Substitutions in a minibinder against a DUF952 protein

The binder covers a surface of a DUF952 domain-containing protein from Evansella where a short strand lies among several loops, offering aromatic and aliphatic side chains, acidic groups and exposed backbone. Every structure here is predicted, and every effect comes from comparing computed interfaces rather than from measurement.

The target sequence is: MIYHLLEKQEWEKAIQNDMYWPSSLDNEGFIHCSTWEQIIRIGDSLFPKEAQLILLKINSQELESLVVYEDLTESGEMFPHIYGHLNLDAVKSIVEVTRNEAGKLQLINQIDAV

The 63-residue starting binder is: SDLRAELRGLFVEFQRALVENPSRRSRRAQEEGKQLADDWQANGYAGIREVIRQMREKIARVR

This is the structural model for those sequences.
């Protein structure tokens, strides 16, 4: 399983289009994803506090596009990158993410509802 | 850029070609693209020039 965090409005557009093709795919050449351990650690830093966020749980074996684990930023760890669109039938869980009083994402509480 | 970067770009280009040509976007076309990627990974990432050539041919058939 791999995970992707995105703004709620972008997910709504993906549902309308029956496909997810974010601007990052055009601008960076891939969709950036994370393992569960990675998204718990870095997810809070990816978006401003005001953002309304959706967490996607993706079965990478059901993706139509190539997935490569790589470290393009030389951070010392490999991240899963999707080289193409995200076909929505690969999405196994869709969670609207909430924040606590300090503005931190509450990702752990969301995963327990599998 | 290196050959791996070129090939990753071609996988994105293939998916774009299918999106832009929906009459050719089929389960078979997606399965053929995925099989090529799976075969390349199973071969220990060997034969990258042949995989690039095949990806370019698949893209041309869609467009």
């Amino acid at each position: 399983m791999i995970y992707h965090l995105l703004e709620k409005q972008e997910w709504e557009k993906a549902i309308q289009n029956d496909m997810y093709w974010p601007s990052s795919l055009d601008n960076e050449g891939f969709i950036h994803c994370s393992t569960w351990e990675q998204i718990i650690r870095i997810g809070d830093s990816l978006f401003p506090k005001e953002a309304q966020l959706i967490l996607l749980k993706i079965n990478s074996q059901e993706l139509e596009s190539l997935v490569v684990y790589e470290d393009l930023t030389e951070s010392g760890e490999m991240f899963p990158h999707i080289y193409g669109h995200l076909n929505l039938d690969a999405v196994k869980s869709i969670v609207e993410v909430t924040r606590n009083e300090a503005g931190k994402l509450q990702l752990i509480n969301q995963i327990d509802a599998v | 850029s290196d050959l791996r970067a070129e090939l990753r770009g071609l996988f994105v280009e293939f998916q774009r070609a299918l999106v832009e040509n929906p009459s050719r976007r089929s389960r078979r076309a997606q399965e053929e693209g995925k099989q090529l990627a799976d075969d390349w990974q199973a071969n220990g990432y060997a034969g990258i020039r042949e995989v690039i050539r095949q990806m370019r041919e698949k893209i041309a058939r869609v467009r």

The binder's first helix lies against target W21, L66, V68 and Y83 to H85, while its second helix reaches target E64. Each step makes one or more substitutions in the running best, initially the starting binder.

Is the variant with V12M, V19Y and R25Y predicted to outperform the running best at binding? No, it underperforms badly. Beforehand, first-helix V12 rests against target W21, L25 and Y83, binder V19 touches target M19 and W21, and second-helix R25 forms a salt bridge with target E64. Afterward, the binder cannot be placed reliably. Crowding or the lost charge could be responsible, but the three effects cannot be separated.

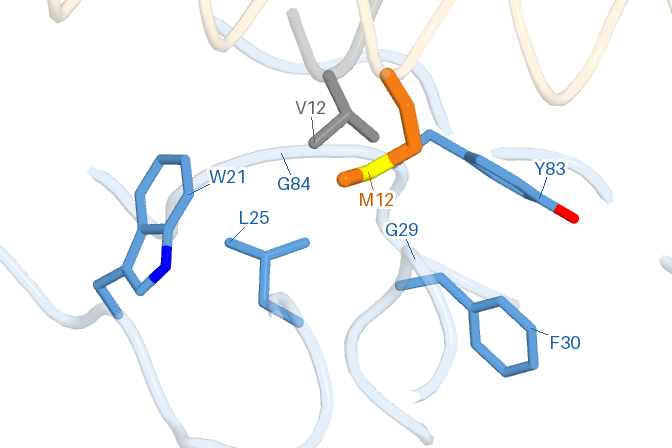
Binder V12M is shown near target W21, L25 and Y83, with the old side chain gray, the new one orange and target residues blue. Dashes in these pictures mark polar contacts in a single prediction; the description keeps to bonds found in a majority of the models.

What consequence does Q15H have for binding to the target? Predicted binding becomes weaker. On the first helix, Q15 touches target W21, G84 and H85 and hydrogen-bonds to H85 and the E64 backbone. With histidine, the binder's placement is uncertain. In this sequence, the stiffer ring may fail to reproduce the bonds of a flexible amide.

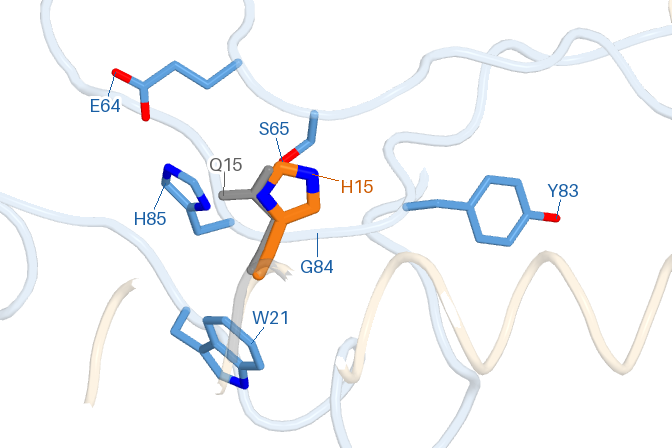
Binder Q15H is shown with target W21, E64, G84 and H85.

Is binding impaired by A46R? No, it is predicted to be roughly preserved. Neither alanine nor arginine at this loop position keeps a contact with the target, which probably explains the tolerance. With no advantage to arginine, A46 stays.

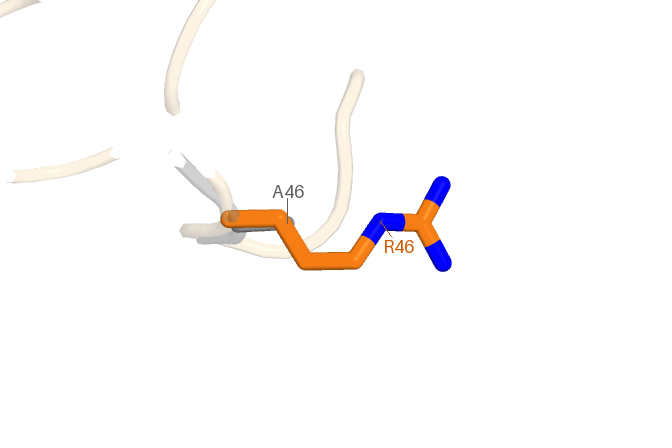
Binder A46R is shown with no target residue near enough to draw.

Does combining V19W, R25A and Q30R beat the running best at binding? No, the variant is predicted to underperform. Binder V19 sits against target M19 and W21, while R25 and second-helix Q30 hold target E64 through a salt bridge and a hydrogen bond. The variant has no dependable placement. Tryptophan may be too bulky, or the new arginine may poorly replace the old one, but no single substitution can be blamed.

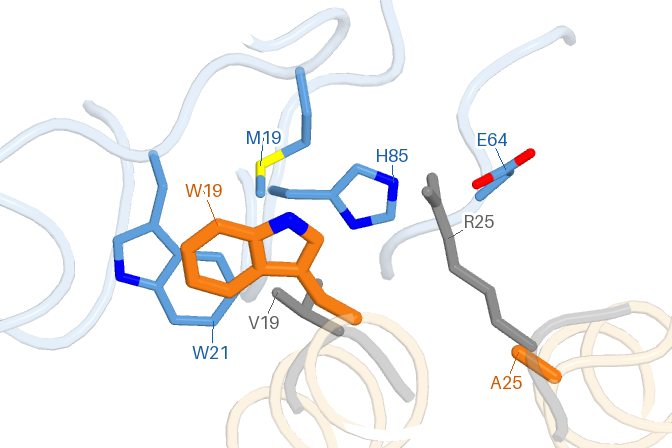
Binder V19W and R25A are shown with target M19, W21, E64 and H85.

What does R16F do to binding? Modelled binding becomes much weaker. First-helix R16 lies against target W21 and pairs with target D26. Phenylalanine cannot form that salt bridge, a plausible reason why the variant finds no convincing fit.

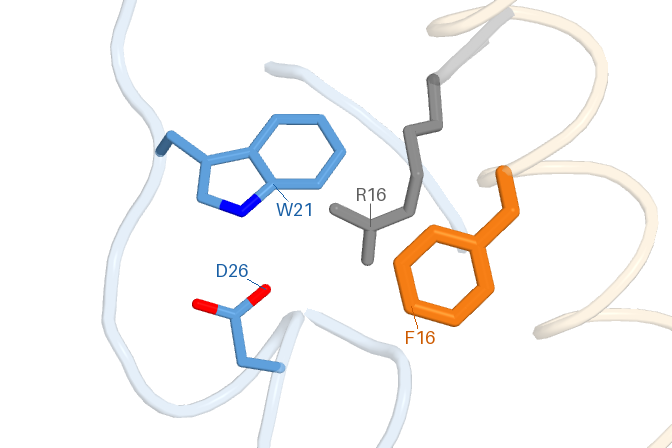
Binder R16F is shown with target W21 and D26.

Is binding impaired by L18V? Not at all; it is predicted to be enhanced, and this variant becomes the running best. Neither side chain at this first-helix position steadily touches the target, but the binder shifts. Its R4 takes over from R8 in the salt bridge to target E70, R8 meets target L72, and F11 gains target V68, while V12 leaves target W21 and L25. The benefit seems indirect, perhaps arising from altered packing within the binder.

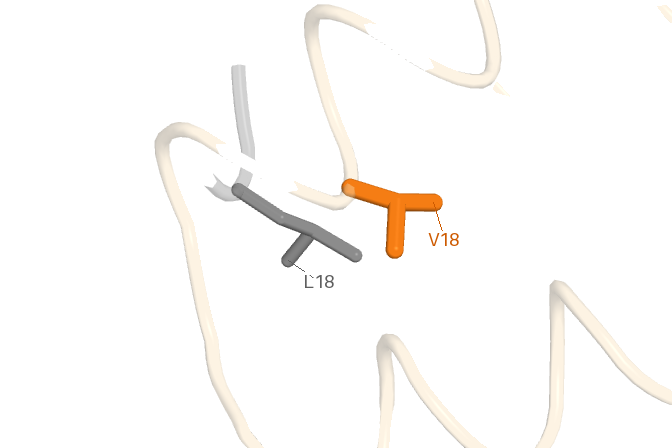
Binder L18V is shown with no target residue in drawing range.

Is the Q41Y variant expected to bind better than the running best? No, it does worse. Second-helix Q41 touches target V68 and hydrogen-bonds to the backbone of V67 and Y69. An amide can donate and accept through separate atoms, which suits a strand edge. Tyrosine probably cannot match that geometry, and the resulting complex is uncertain.

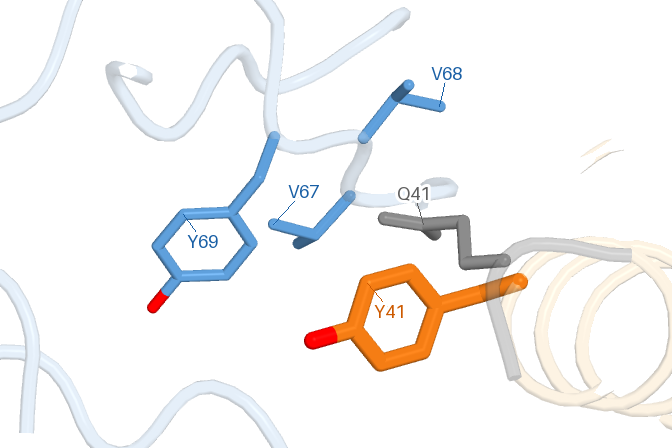
Binder Q41Y is shown with target V67, V68 and Y69.

How does Y45L affect binding? Computed binding becomes weaker. From a binder loop, Y45 hydrogen-bonds to the backbone of target Y69 and leans on target M78. Leucine is shorter and has no hydroxyl, which may be why the variant lacks a reliable placement.

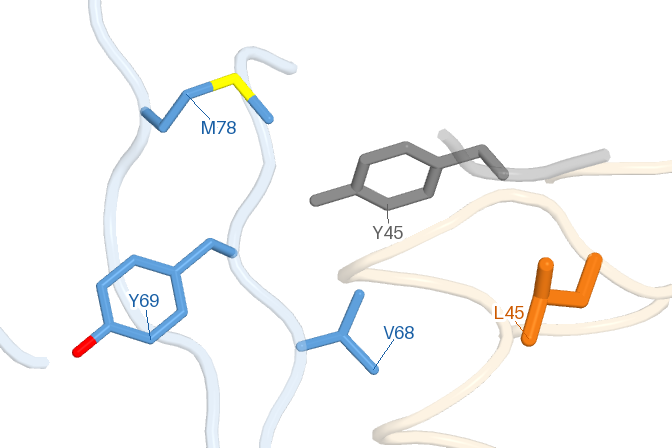
Binder Y45L, laid onto the earlier design's pose, is shown with target V68, Y69 and M78.

Does Q15D impair binding? Not at all; predicted binding is greatly enhanced, and D15 joins V18 in the running best. Glutamine here touches target S65, G84 and H85 and hydrogen-bonds to H85. Aspartate hydrogen-bonds to S65 and to both the side chain and backbone of H85, while nestling against target Y83 and G84. Its compact carboxylate appears well matched to these donors. Elsewhere, binder K34 gains contact with target L66 as binder F14 loses it.

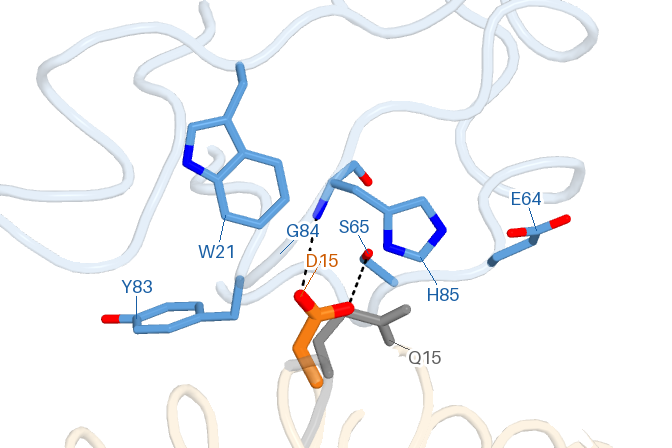
Binder Q15D is shown with target S65, Y83, G84 and H85.

Does the D15H variant outperform the running best at binding? No, it is predicted to fall far short. Histidine keeps the bonds to target H85 and the contacts with Y83 and G84, and adds target W21, but loses the bond to target S65. That bond, or the negative charge, may be worth more here than the added ring contact.

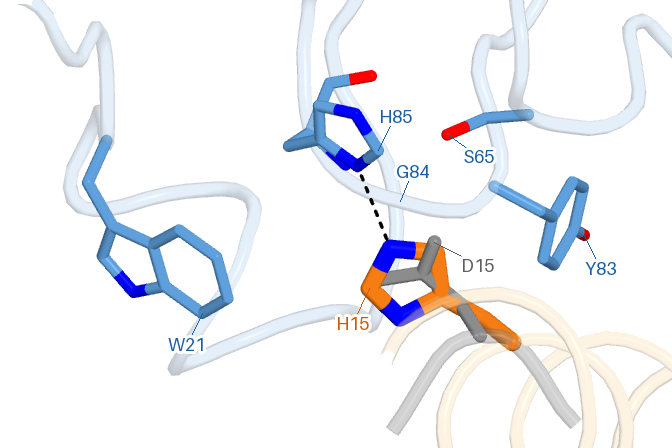
Binder D15H is shown with target W21, S65, Y83 and H85.

What consequence do D15H, V18L and R24P have together? Predicted binding becomes stronger, and all three pass into the running best. H15 makes the same contacts as in the previous step, and positions 18 and 24 have no lasting target contact before or after. However, binder F14 now meets target L66, and binder V19 meets target W21.

This variant differs from the unsuccessful Q15H variant only by R24P, so proline makes the difference when H15 and L18 are present. Near the start of the second helix, its restricted backbone may steady the fold, though the contacts do not establish this.

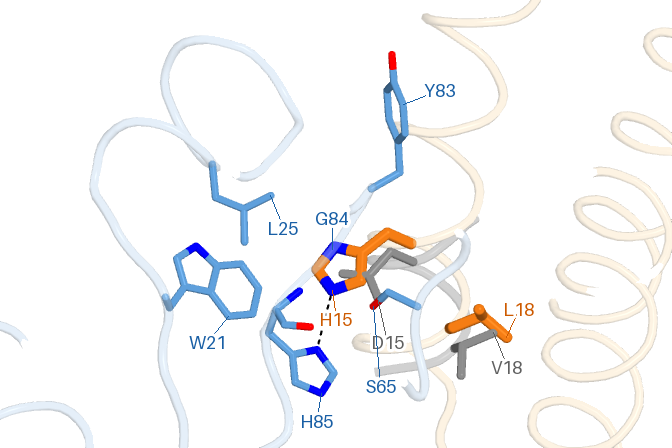
Binder D15H and V18L are shown with target W21, S65, Y83 and H85.

Is binding impaired by K34Q? No, modelled binding is about the same. Second-helix K34 hydrogen-bonds to the backbone of target L63 and lies along S65 and L66. Glutamine instead bonds to the target V67 backbone and touches L66 and V67. Binder Q41 gains packing against target Y69, while binder V19, Q30 and A37 each give up an interaction. The changes seem to balance, and K34 stays.

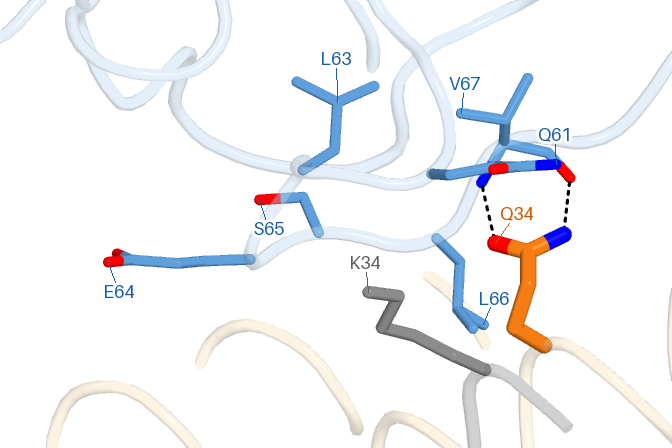
Binder K34Q is shown with target L63, S65, L66 and V67.

Is the F14Y variant predicted to bind better than the running best? No, it does far worse. First-helix F14 rests on target L66, whereas the tyrosine variant cannot be positioned with confidence. The only addition is a hydroxyl, which may be crowded or buried without a partner.

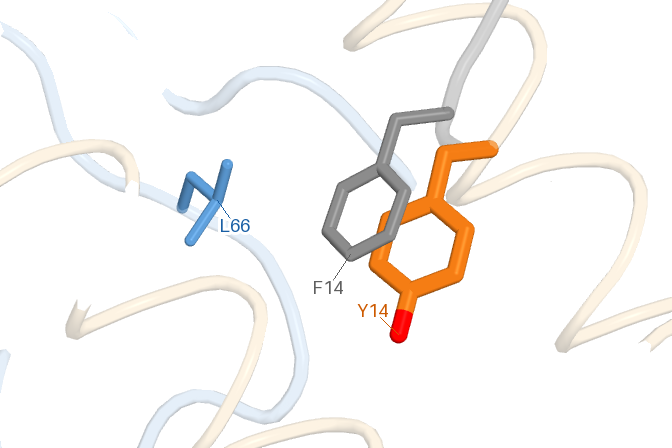
Binder F14Y is shown with target L66.

What effect does K34M have on binding? Essentially none is predicted. Methionine loses the bond to the target L63 backbone but keeps contact with S65 and L66 and adds E64. Together with K34Q, this suggests that a long, flexible side chain beside L66 matters more than charge. Lysine is retained.

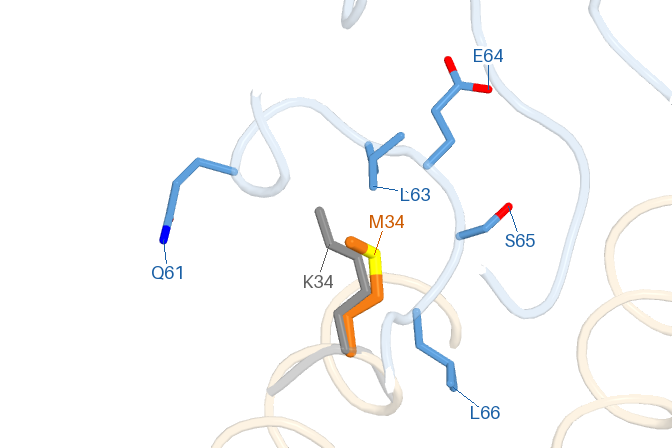
Binder K34M is shown with target L63, E64, S65 and L66.

Does Q30Y impair binding? No, it is expected to be largely preserved. Binder Q30 touches target E64 and bonds to its backbone. Tyrosine instead lies against target S65 and L66 and bonds to the L66 backbone, while binder F14 and A37 lose contact with L66. This looks like an even trade, and Q30 stays.

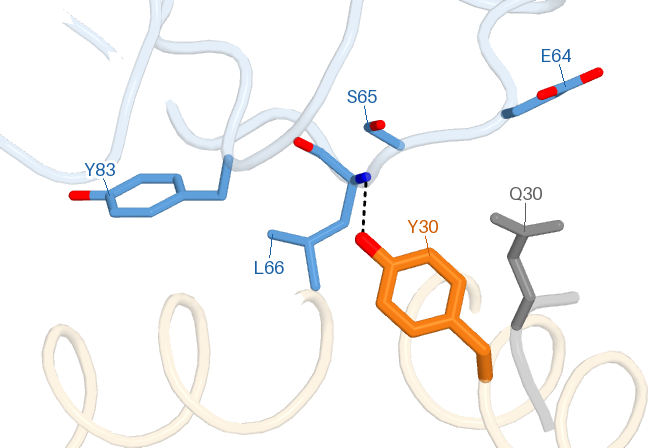
Binder Q30Y is shown with target E64, S65, L66 and Y83.

Does the variant with R4N, F11P and F14R outperform the running best? No, its computed binding is far weaker. Along the first helix, R4 only grazes target E70, F11 covers target L66, V68 and Y83, and F14 meets L66. The variant yields no trustworthy complex. Proline in mid-helix could disrupt the backbone, and losing both phenylalanines probably strips away hydrophobic packing, but their shares of the loss are unknown.

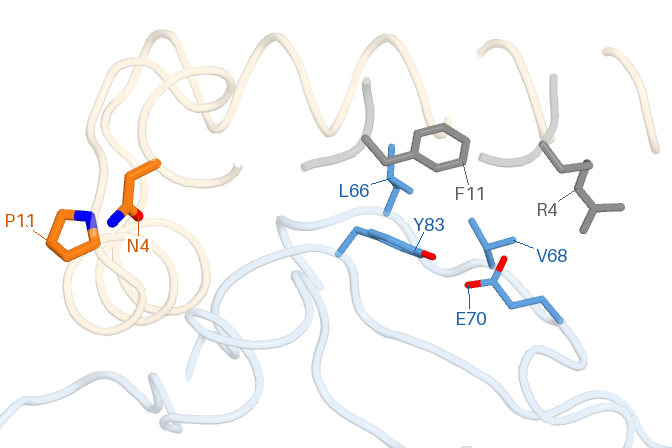
Binder F11P and R4N, laid onto the earlier design's pose, are shown with target L66, V68, E70 and Y83.

The overall best design comes from the step combining D15H, V18L and R24P. It differs from the start only by Q15H and R24P, has a confidently modelled interface, and is predicted to bind far better.

Its sequence is: SDLRAELRGLFVEFHRALVENPSPRSRRAQEEGKQLADDWQANGYAGIREVIRQMREKIARVR

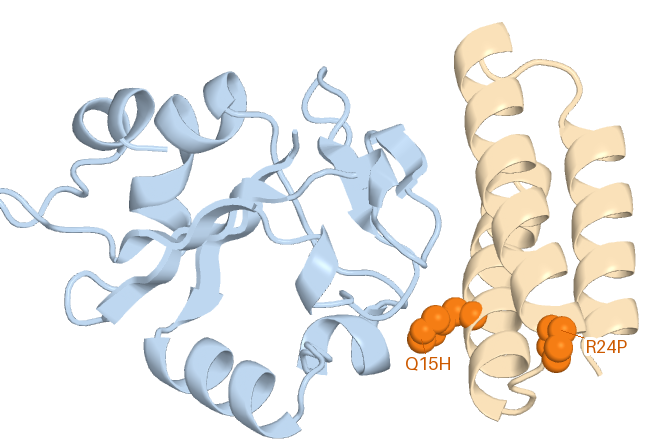
The whole final complex is shown with the target pale blue, the binder pale orange and the side chains changed by Q15H and R24P as orange spheres.

For this target, the predictions favor hydrophobic cover over L66, V68 and Y83, supplied by binder F11, V12, F14 and A37, with V19 against target W21. They also favor hydrogen bonds to the target's strand backbone at V67 and Y69, from an amide at binder position 41 and a tyrosine at 45. Position 15 does best with a side chain that bonds to both the side chain and backbone of target H85, and context matters: aspartate serves alongside V18, while histidine succeeds only in the variant with L18 and P24.

Binder positions 30 and 34 accept the tested alternatives that keep contact with the target loop from L63 to L66, and position 46 tolerates arginine. The predictions argue against tyrosine at 14 or 41, leucine at 45 and phenylalanine in place of R16. They also disfavor the combinations that enlarge V19 while removing R25, or that replace the central phenylalanines with proline and a charged residue.